# A nanobody against a Methylobacterium TonB family protein

The surface this nanobody covers combines exposed strands, rich in nonpolar side chains, with a neighboring helix bearing both nonpolar and charged groups. It belongs to a TonB family protein from Methylobacterium, possibly just one domain of it. All structures and binding effects here are computed, and none is measured.

Target: MRAWLSDLVTRIDAADRAQRGSGTARGGGTVLVHVQIGPDGAVQSAEIEQSSGSPKLDQRALRALQGISPTSAPPPALLSGDGIVDLSIPVELGH

Starting nanobody: QVQLVESGGGLVQPGRSLRLSCAASGYDFEFENSAWYRQAPGKQRELVASIFFLDRTFYADSVKGRFTISRDNGKNTVYLQMNSLKPEDTAVYYCNVGTGKYWGQGTQVTVSS

The predicted pose of the binder on its target:
């Protein structure tokens, strides 16, 4: 359980860093994203649950989630009745 | 059977503090989202704060710097520390676990002079 969640969080943070390419001025924020992950570990959807207040930061968070590779199969305890993992993830965006 | 029990609400003067608790039974929510929502009369329910794995948090702009969400996994309990309370914080506060899966019954917070 912990290892799977740690891997997911790590992939999200790495995807954001890779999409920036180089350092930028400070001006980060946090976006709450509702993420659905399938039984194969692929992100099936990502939707803004609570905006950061910035449409640009919101879209940056969605791109990071769309850009992660599939994880390993989710732990069964996280699956809902339809075989999907539903998570509300605070995505912390750095500069 | 999962039960969520909120406590800690009450009537307080502006500028005072309250601490809400949400104790869960029948469910281990260390790995789930936990959140506090609130609903004032005549308004829609709104997110106040959310906490996720590794204590990643989100706060509504209206409460940033005043409210703190936390949890004690050993007690299976989620907290909301509410400082510098304002009349606009008056609402029924609801605990949510599991991204909308489980809801408490609510606890009333009233901030009035």
């Amino acid at each position: 359980m912990r290892a799977w969640l740690s891997d997911l969080v790590t992939r999200i943070d790495a995807a954001d860093r890779a999409q920036r390419g180089s350092g930028t001025a400070r001006g980060g924020g946090t976006v709450l994203v509702h993420v659905q992950i399938g039984p194969d570990g692929a992100v099936q959807s990502a939707e803004i649950e609570q905006s950061s207040g910035s449409p640009k930061l919101d879209q940056r968070a969605l791109r990071a989630l769309q850009g992660i590779s599939p994880t390993s199969a989710p732990p069964p305890a996280l699956l809902s009745g339809d075989g999907i993992v539903d998570l509300s993830i605070p995505v912390e965006l750095g500069h | 059977q999962v039960q969520l029990v909120e406590s800690g609400g009450g009537l307080v003067q502006p500028g005072r503090s309250l601490r809400l608790s949400c104790a869960a039974s029948g469910y281990d929510f260390e790995f789930e989202n936990s959140a506090w929502y609130r609903q004032a009369p005549g308004k829609q329910r709104e997110l106040v704060a959310s906490i996720f794995f590794l204590d990643r948090t989100f706060y509504a702009d209206s409460v940033k710097g005043r409210f703190t969400i936390s949890r004690d996994n050993g007690k299976n309990t989620v907290y909301l520390q509410m400082n510098s309370l304002k009349p606009e914080d008056t609402a029924v506060y609801y605990c949510n676990v599991g991204t909308g899966k489980y809801w408490g019954q609510g606890t009333q917070v009233t901030v009035s002079s």

Numbering is sequential along each chain, without an antibody numbering scheme. Each variant is made from the reference, the best design so far, and compared with it. Edits always change the binder.

## 1. E32G, N33Q, R56V

In binder CDR1, Glu32 grazes target Ala77 and Leu78, and Asn33 hydrogen-bonds to the target Ser88 backbone. CDR2's Arg56 pairs with target Asp13, lies against Val9 and Pro90, and bonds to the Pro90 backbone. How do these edits alter the interaction?

Prediction: It is greatly diminished, and no reliable pose emerges. Valine cannot form a salt bridge, which may contribute, though the edits cannot be separated.

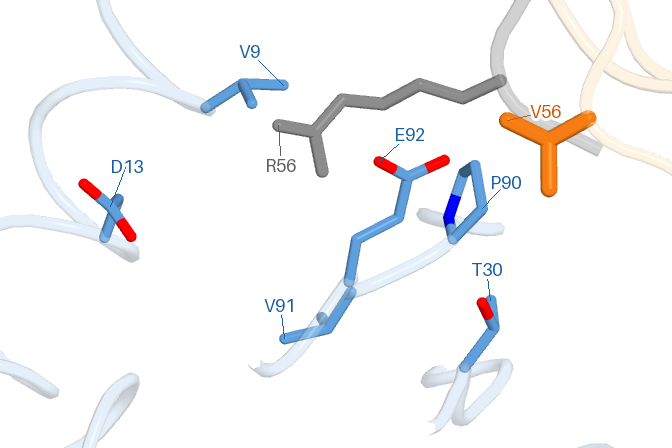
R56V near target Val9, Asp13 and Pro90, with old side chains gray, new ones orange and target residues blue. In every panel, a dashed line is a polar contact in that particular model; the text goes by what most predictions agree on, which may be fewer bonds.

## 2. F52M, R56Y

Binder Phe52, in CDR2, rests on target Leu87, Ile89 and Pro90, while Arg56 pairs with target Asp13. What do these edits do to the interaction?

Prediction: They loosen it sharply, leaving the pose uncertain. Flexible methionine may cover the strand less well than a ring, and tyrosine has no positive charge.

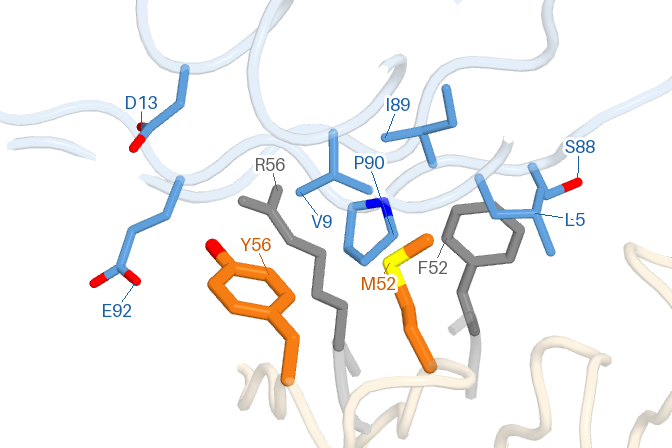
F52M and R56Y near target Asp13, Ile89 and Pro90.

## 3. F31E, N33T

Binder Phe31, in CDR1, lies against target Met1, Arg2 and Leu5, and Asn33 bonds to target Ser88. Is this variant a downgrade?

Prediction: Yes, a large one, with no dependable pose. Glutamate probably suits the nonpolar contact poorly despite nearby Arg2, and threonine may not reach the strand backbone.

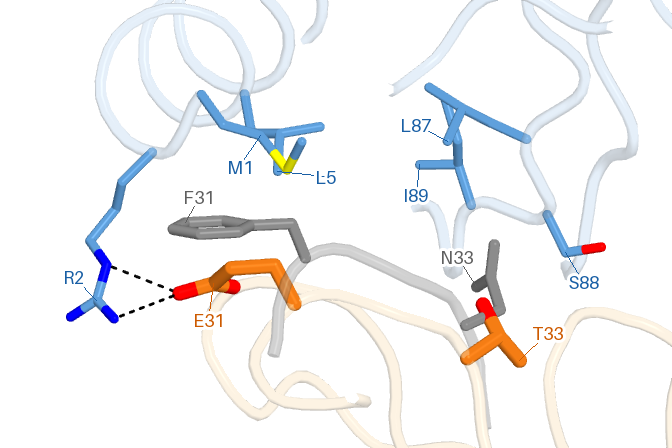
F31E and N33T near target Met1, Arg2, Leu5 and Ser88.

## 4. F52G, F58M

Binder Phe52 covers target Leu87, Ile89 and Pro90. Phe58, also in CDR2, spans target Thr30, Val31, Leu32, Gln50 and Pro90. What happens to binding?

Prediction: It gets much weaker, and the binder cannot be placed reliably. Removing both rings likely strips away much of the packing around Pro90.

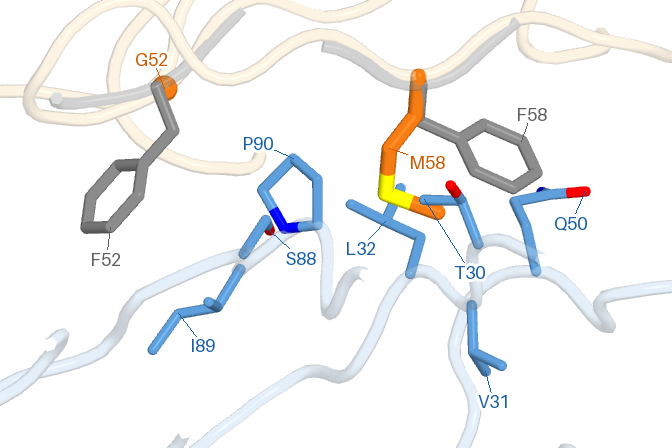
F52G and F58M, laid onto the reference pose, near target Leu32, Ile89 and Pro90.

## 5. T57A, T99V, G100R

Binder Thr57, in CDR2, brushes target Thr30, Pro90 and Glu92. In CDR3, Thr99 hydrogen-bonds to target Ser88, including its backbone, and Gly100 has no stable contact. How does the interaction change?

Prediction: It is enhanced, and this variant becomes the reference. Ala57 keeps the same light contacts, Val99 trades the hydrogen bonds for packing against target Asp86 and Leu87, and Arg100 forms a salt bridge with target Glu49. Binder framework residue Tyr37 loses its hydrogen bond to Glu49. The new charge pair and packing plausibly outweigh the losses, but no edit earns the credit alone.

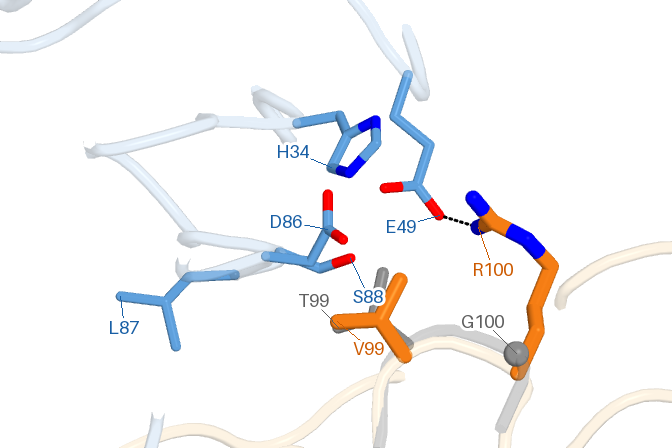
T99V and G100R near target Glu49, Asp86, Leu87 and Ser88.

## 6. F31N, R56L

Binder Phe31 sits on target Met1, Arg2 and Leu5. Arg56 contacts target Val9 and Pro90 and pairs with Asp13. What do these edits do to the interaction?

Prediction: They loosen it greatly, and no clear pose remains. Asparagine offers little nonpolar surface, while leucine might pack but cannot complement Asp13.

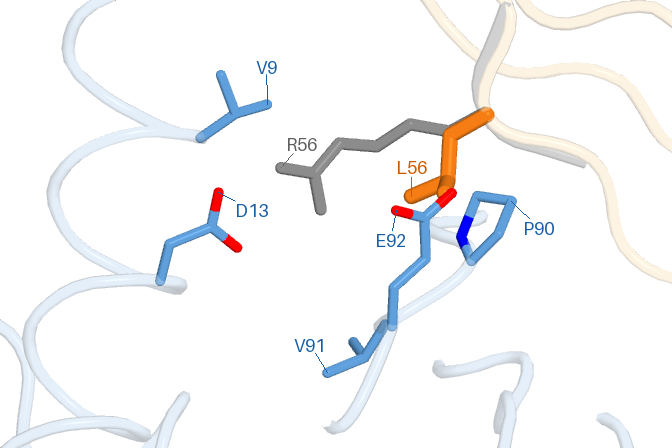
R56L, laid onto the reference pose, near target Val9, Asp13 and Pro90.

## 7. F31M, R56Y, F58Y

Binder Phe31 covers the target's N-terminal end, Arg56 pairs with target Asp13, and Phe58 lies across the strands. Is this variant a downgrade?

Prediction: Yes, a steep one, without a trustworthy pose. The phenylalanine edits are fairly conservative, so the lost charge is a suspect, although either could also contribute.

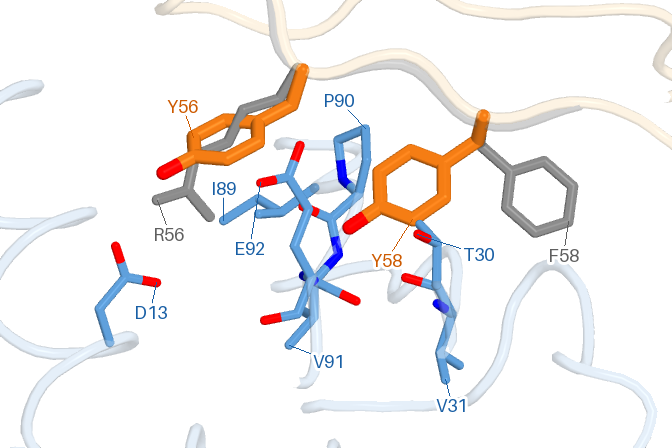
R56Y and F58Y, laid onto the reference pose, near target Asp13, Thr30 and Pro90.

## 8. F29I, E32R

Neither Phe29 nor Glu32, both in binder CDR1, holds a lasting target contact in the reference. What happens to binding?

Prediction: It improves, and both edits join the reference. Arg32 hydrogen-bonds to the backbone of target Ala77, in a helix, while Ile29 still has no stable contact. Arginine is long and, unlike glutamate, can donate to a backbone carbonyl. That may explain the gain, though an indirect effect of Ile29 remains possible.

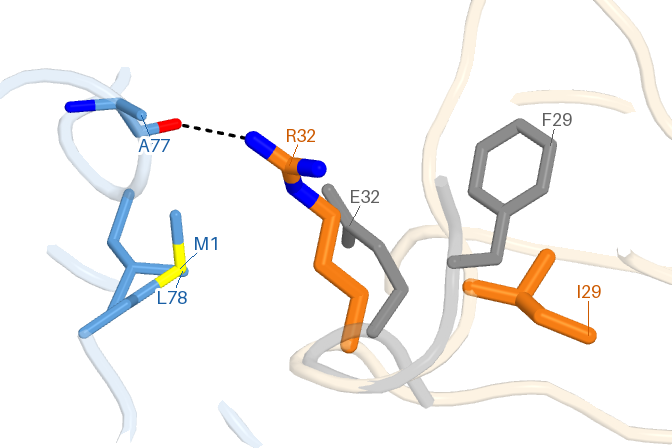
F29I and E32R, with target Met1, Ala77 and Leu78.

## 9. A57I, F58P

Binder Ala57 skims target Thr30, Pro90 and Glu92, beside Phe58 on the strands. How do these edits alter the interaction?

Prediction: It is greatly diminished, with the pose unresolved. Proline removes the aromatic surface and may distort the binder's backbone, while isoleucine's role is unclear.

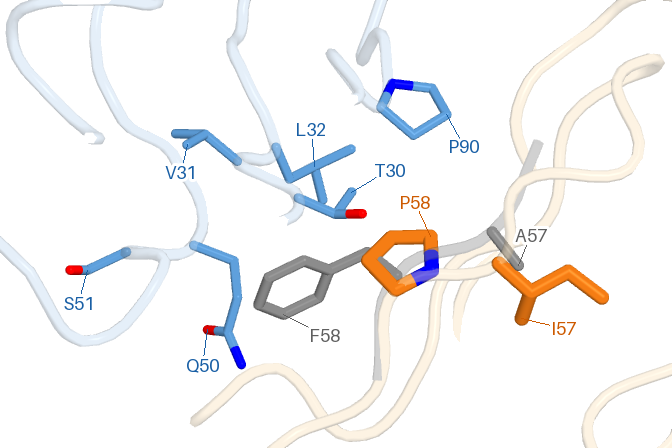
A57I and F58P near target Thr30, Leu32, Gln50 and Pro90.

## 10. E30W, F58N

Binder Glu30, in CDR1, forms a salt bridge with target Arg2, and Phe58 covers the patch around target Leu32. What do these edits do to the interaction?

Prediction: They loosen it severely, and no reliable pose is found. Tryptophan gives up the charge pair, and small, polar asparagine probably covers the patch poorly.

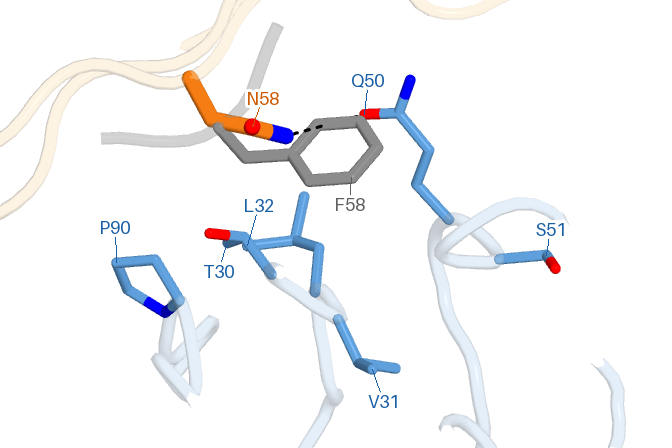
F58N near target Thr30, Val31, Leu32 and Pro90.

## 11. S50W, R56Q

Binder Ser50, in CDR2, sits against target Leu32. Arg56 pairs with target Asp13 and rests on Pro90. Is this variant a downgrade?

Prediction: Yes, a major one, with no settled placement. Tryptophan may be too bulky for serine's space, and glutamine, though polar, cannot keep the salt bridge.

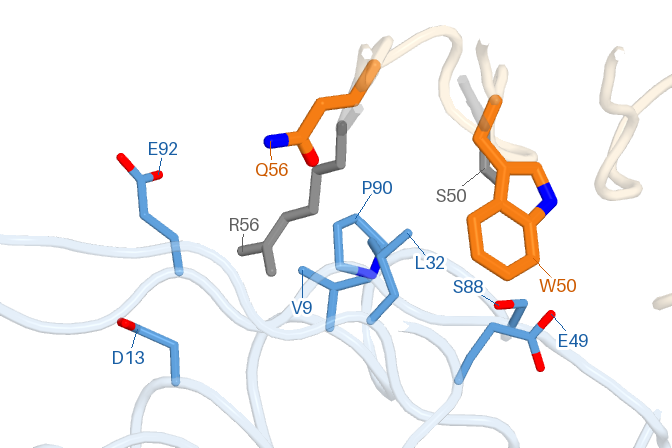
S50W and R56Q near target Asp13, Leu32 and Pro90.

## 12. F31W, F58I

Binder Phe31 meets target Met1, Arg2 and Leu5, while Phe58 reaches from target Thr30 to Gln50 and Pro90. What happens to binding?

Prediction: It gets far weaker, and the pose is doubtful. Both replacements are hydrophobic, which suggests that shape also matters at one or both positions.

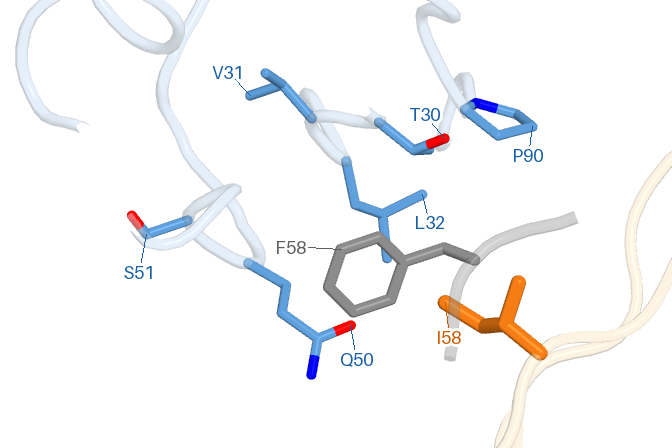
F58I near target Thr30, Leu32, Gln50 and Pro90.

## 13. N33D, A57V

Binder Asn33 touches target Ser88 and bonds to its backbone, while Ala57 only grazes the target. How does the interaction change?

Prediction: It is strongly diminished, leaving no dependable pose. Aspartate keeps asparagine's size but loses its hydrogen-bond donor and brings negative charge toward target Asp86. Either could matter, as could valine's extra bulk.

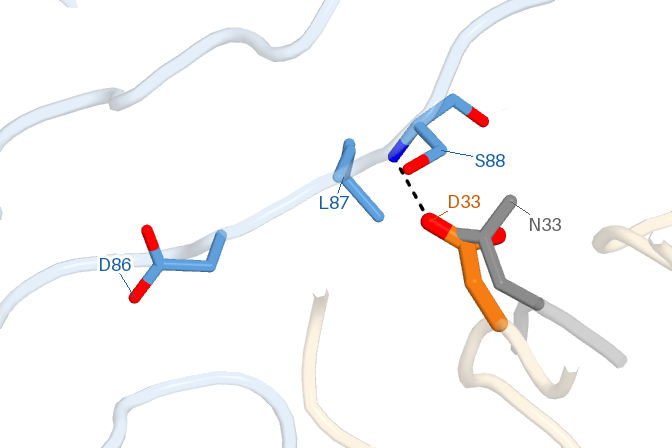
N33D near target Asp86, Leu87 and Ser88.

## 14. A57T, R100G

Binder Ala57 lightly touches the target, and Arg100 pairs with target Glu49. Both edits restore starting residues. What do they do to the interaction?

Prediction: They loosen it greatly, and the placement becomes uncertain. The starting design accommodates both residues, so context seems important. With Val99 unable to make threonine's hydrogen bonds, CDR3 may now depend on the salt bridge.

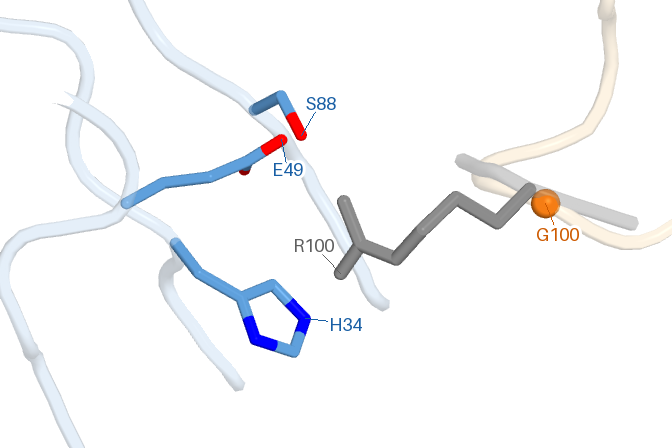
R100G, laid onto the reference pose, near target His34, Glu49 and Ser88.

## 15. E30D, A57T, V99P

Binder Glu30 pairs with target Arg2, Ala57 brushes the strands, and Val99 rests on target Leu87. Is this variant a downgrade?

Prediction: Yes, a large one, with no convincing pose. Shorter aspartate may reach Arg2 less easily, and proline may reshape CDR3. Position 57's light contacts explain little.

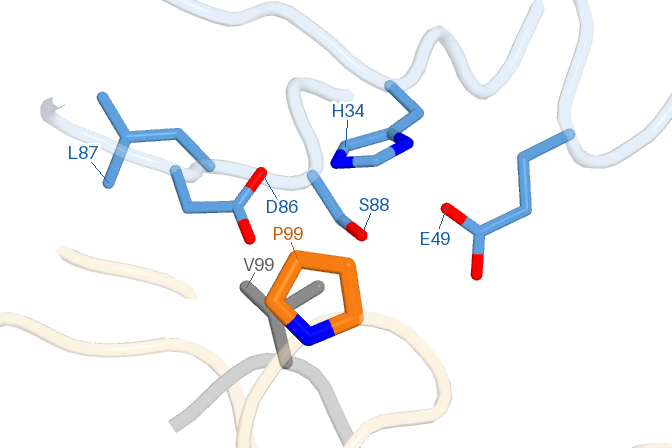
V99P near target Asp86, Leu87 and Ser88.

## 16. R32S, R56I, F58T

Binder Arg32 bonds to the target Ala77 backbone, Arg56 pairs with target Asp13, and Phe58 covers the strands. What happens to binding?

Prediction: It gets much weaker, and no pose is well supported. The shorter side chains probably sacrifice a hydrogen bond, a salt bridge and broad packing together.

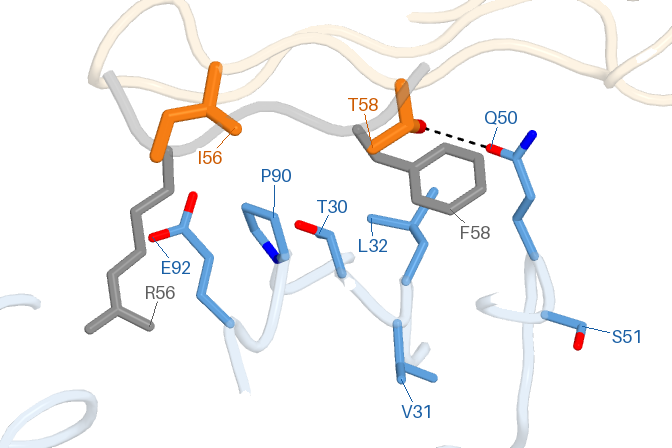
R56I and F58T near target Thr30, Leu32, Pro90 and Glu92.

## What the target wants

The best design is variant 8, carrying F29I, E32R, T57A, T99V and G100R. It is predicted to bind far better than the start, with moderate confidence in the modelled interface.

Final nanobody: QVQLVESGGGLVQPGRSLRLSCAASGYDIEFRNSAWYRQAPGKQRELVASIFFLDRAFYADSVKGRFTISRDNGKNTVYLQMNSLKPEDTAVYYCNVGVRKYWGQGTQVTVSS

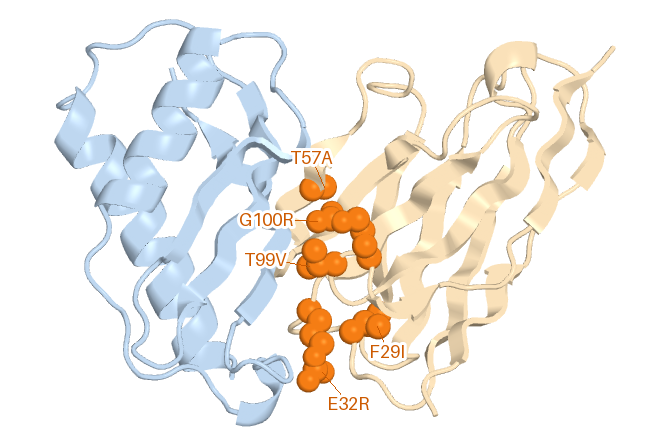
The whole final complex, with the target pale blue, the binder pale orange and side chains that differ from the start as orange spheres.

The predictions favor an aromatic core. Binder Phe31 and Phe53 cover the target helix around Arg2 and Leu5, Phe52 joins Leu5 to the strand at Leu87, Ile89 and Pro90, and Phe58 spreads over the patch around Leu32. Binder Leu47, a small Ser50 and Val99 add packing against target Gln50, Leu32 and Leu87, respectively.

Around that core, they favor complementary charges: binder Glu30 with target Arg2, Arg56 with target Asp13, and Arg100 with target Glu49. Binder Asn33 and Arg32 supply hydrogen bonds to the target backbone at Ser88 and Ala77.

They disfavor variants that remove these charges, replace Phe31, Asn33, Phe52 or Phe58, enlarge positions 50 or 57, or put proline at 58 or 99. Because every variant combines edits, each individual preference is an inference, best supported at Arg56 and Phe58, where many different replacements accompany large predicted losses.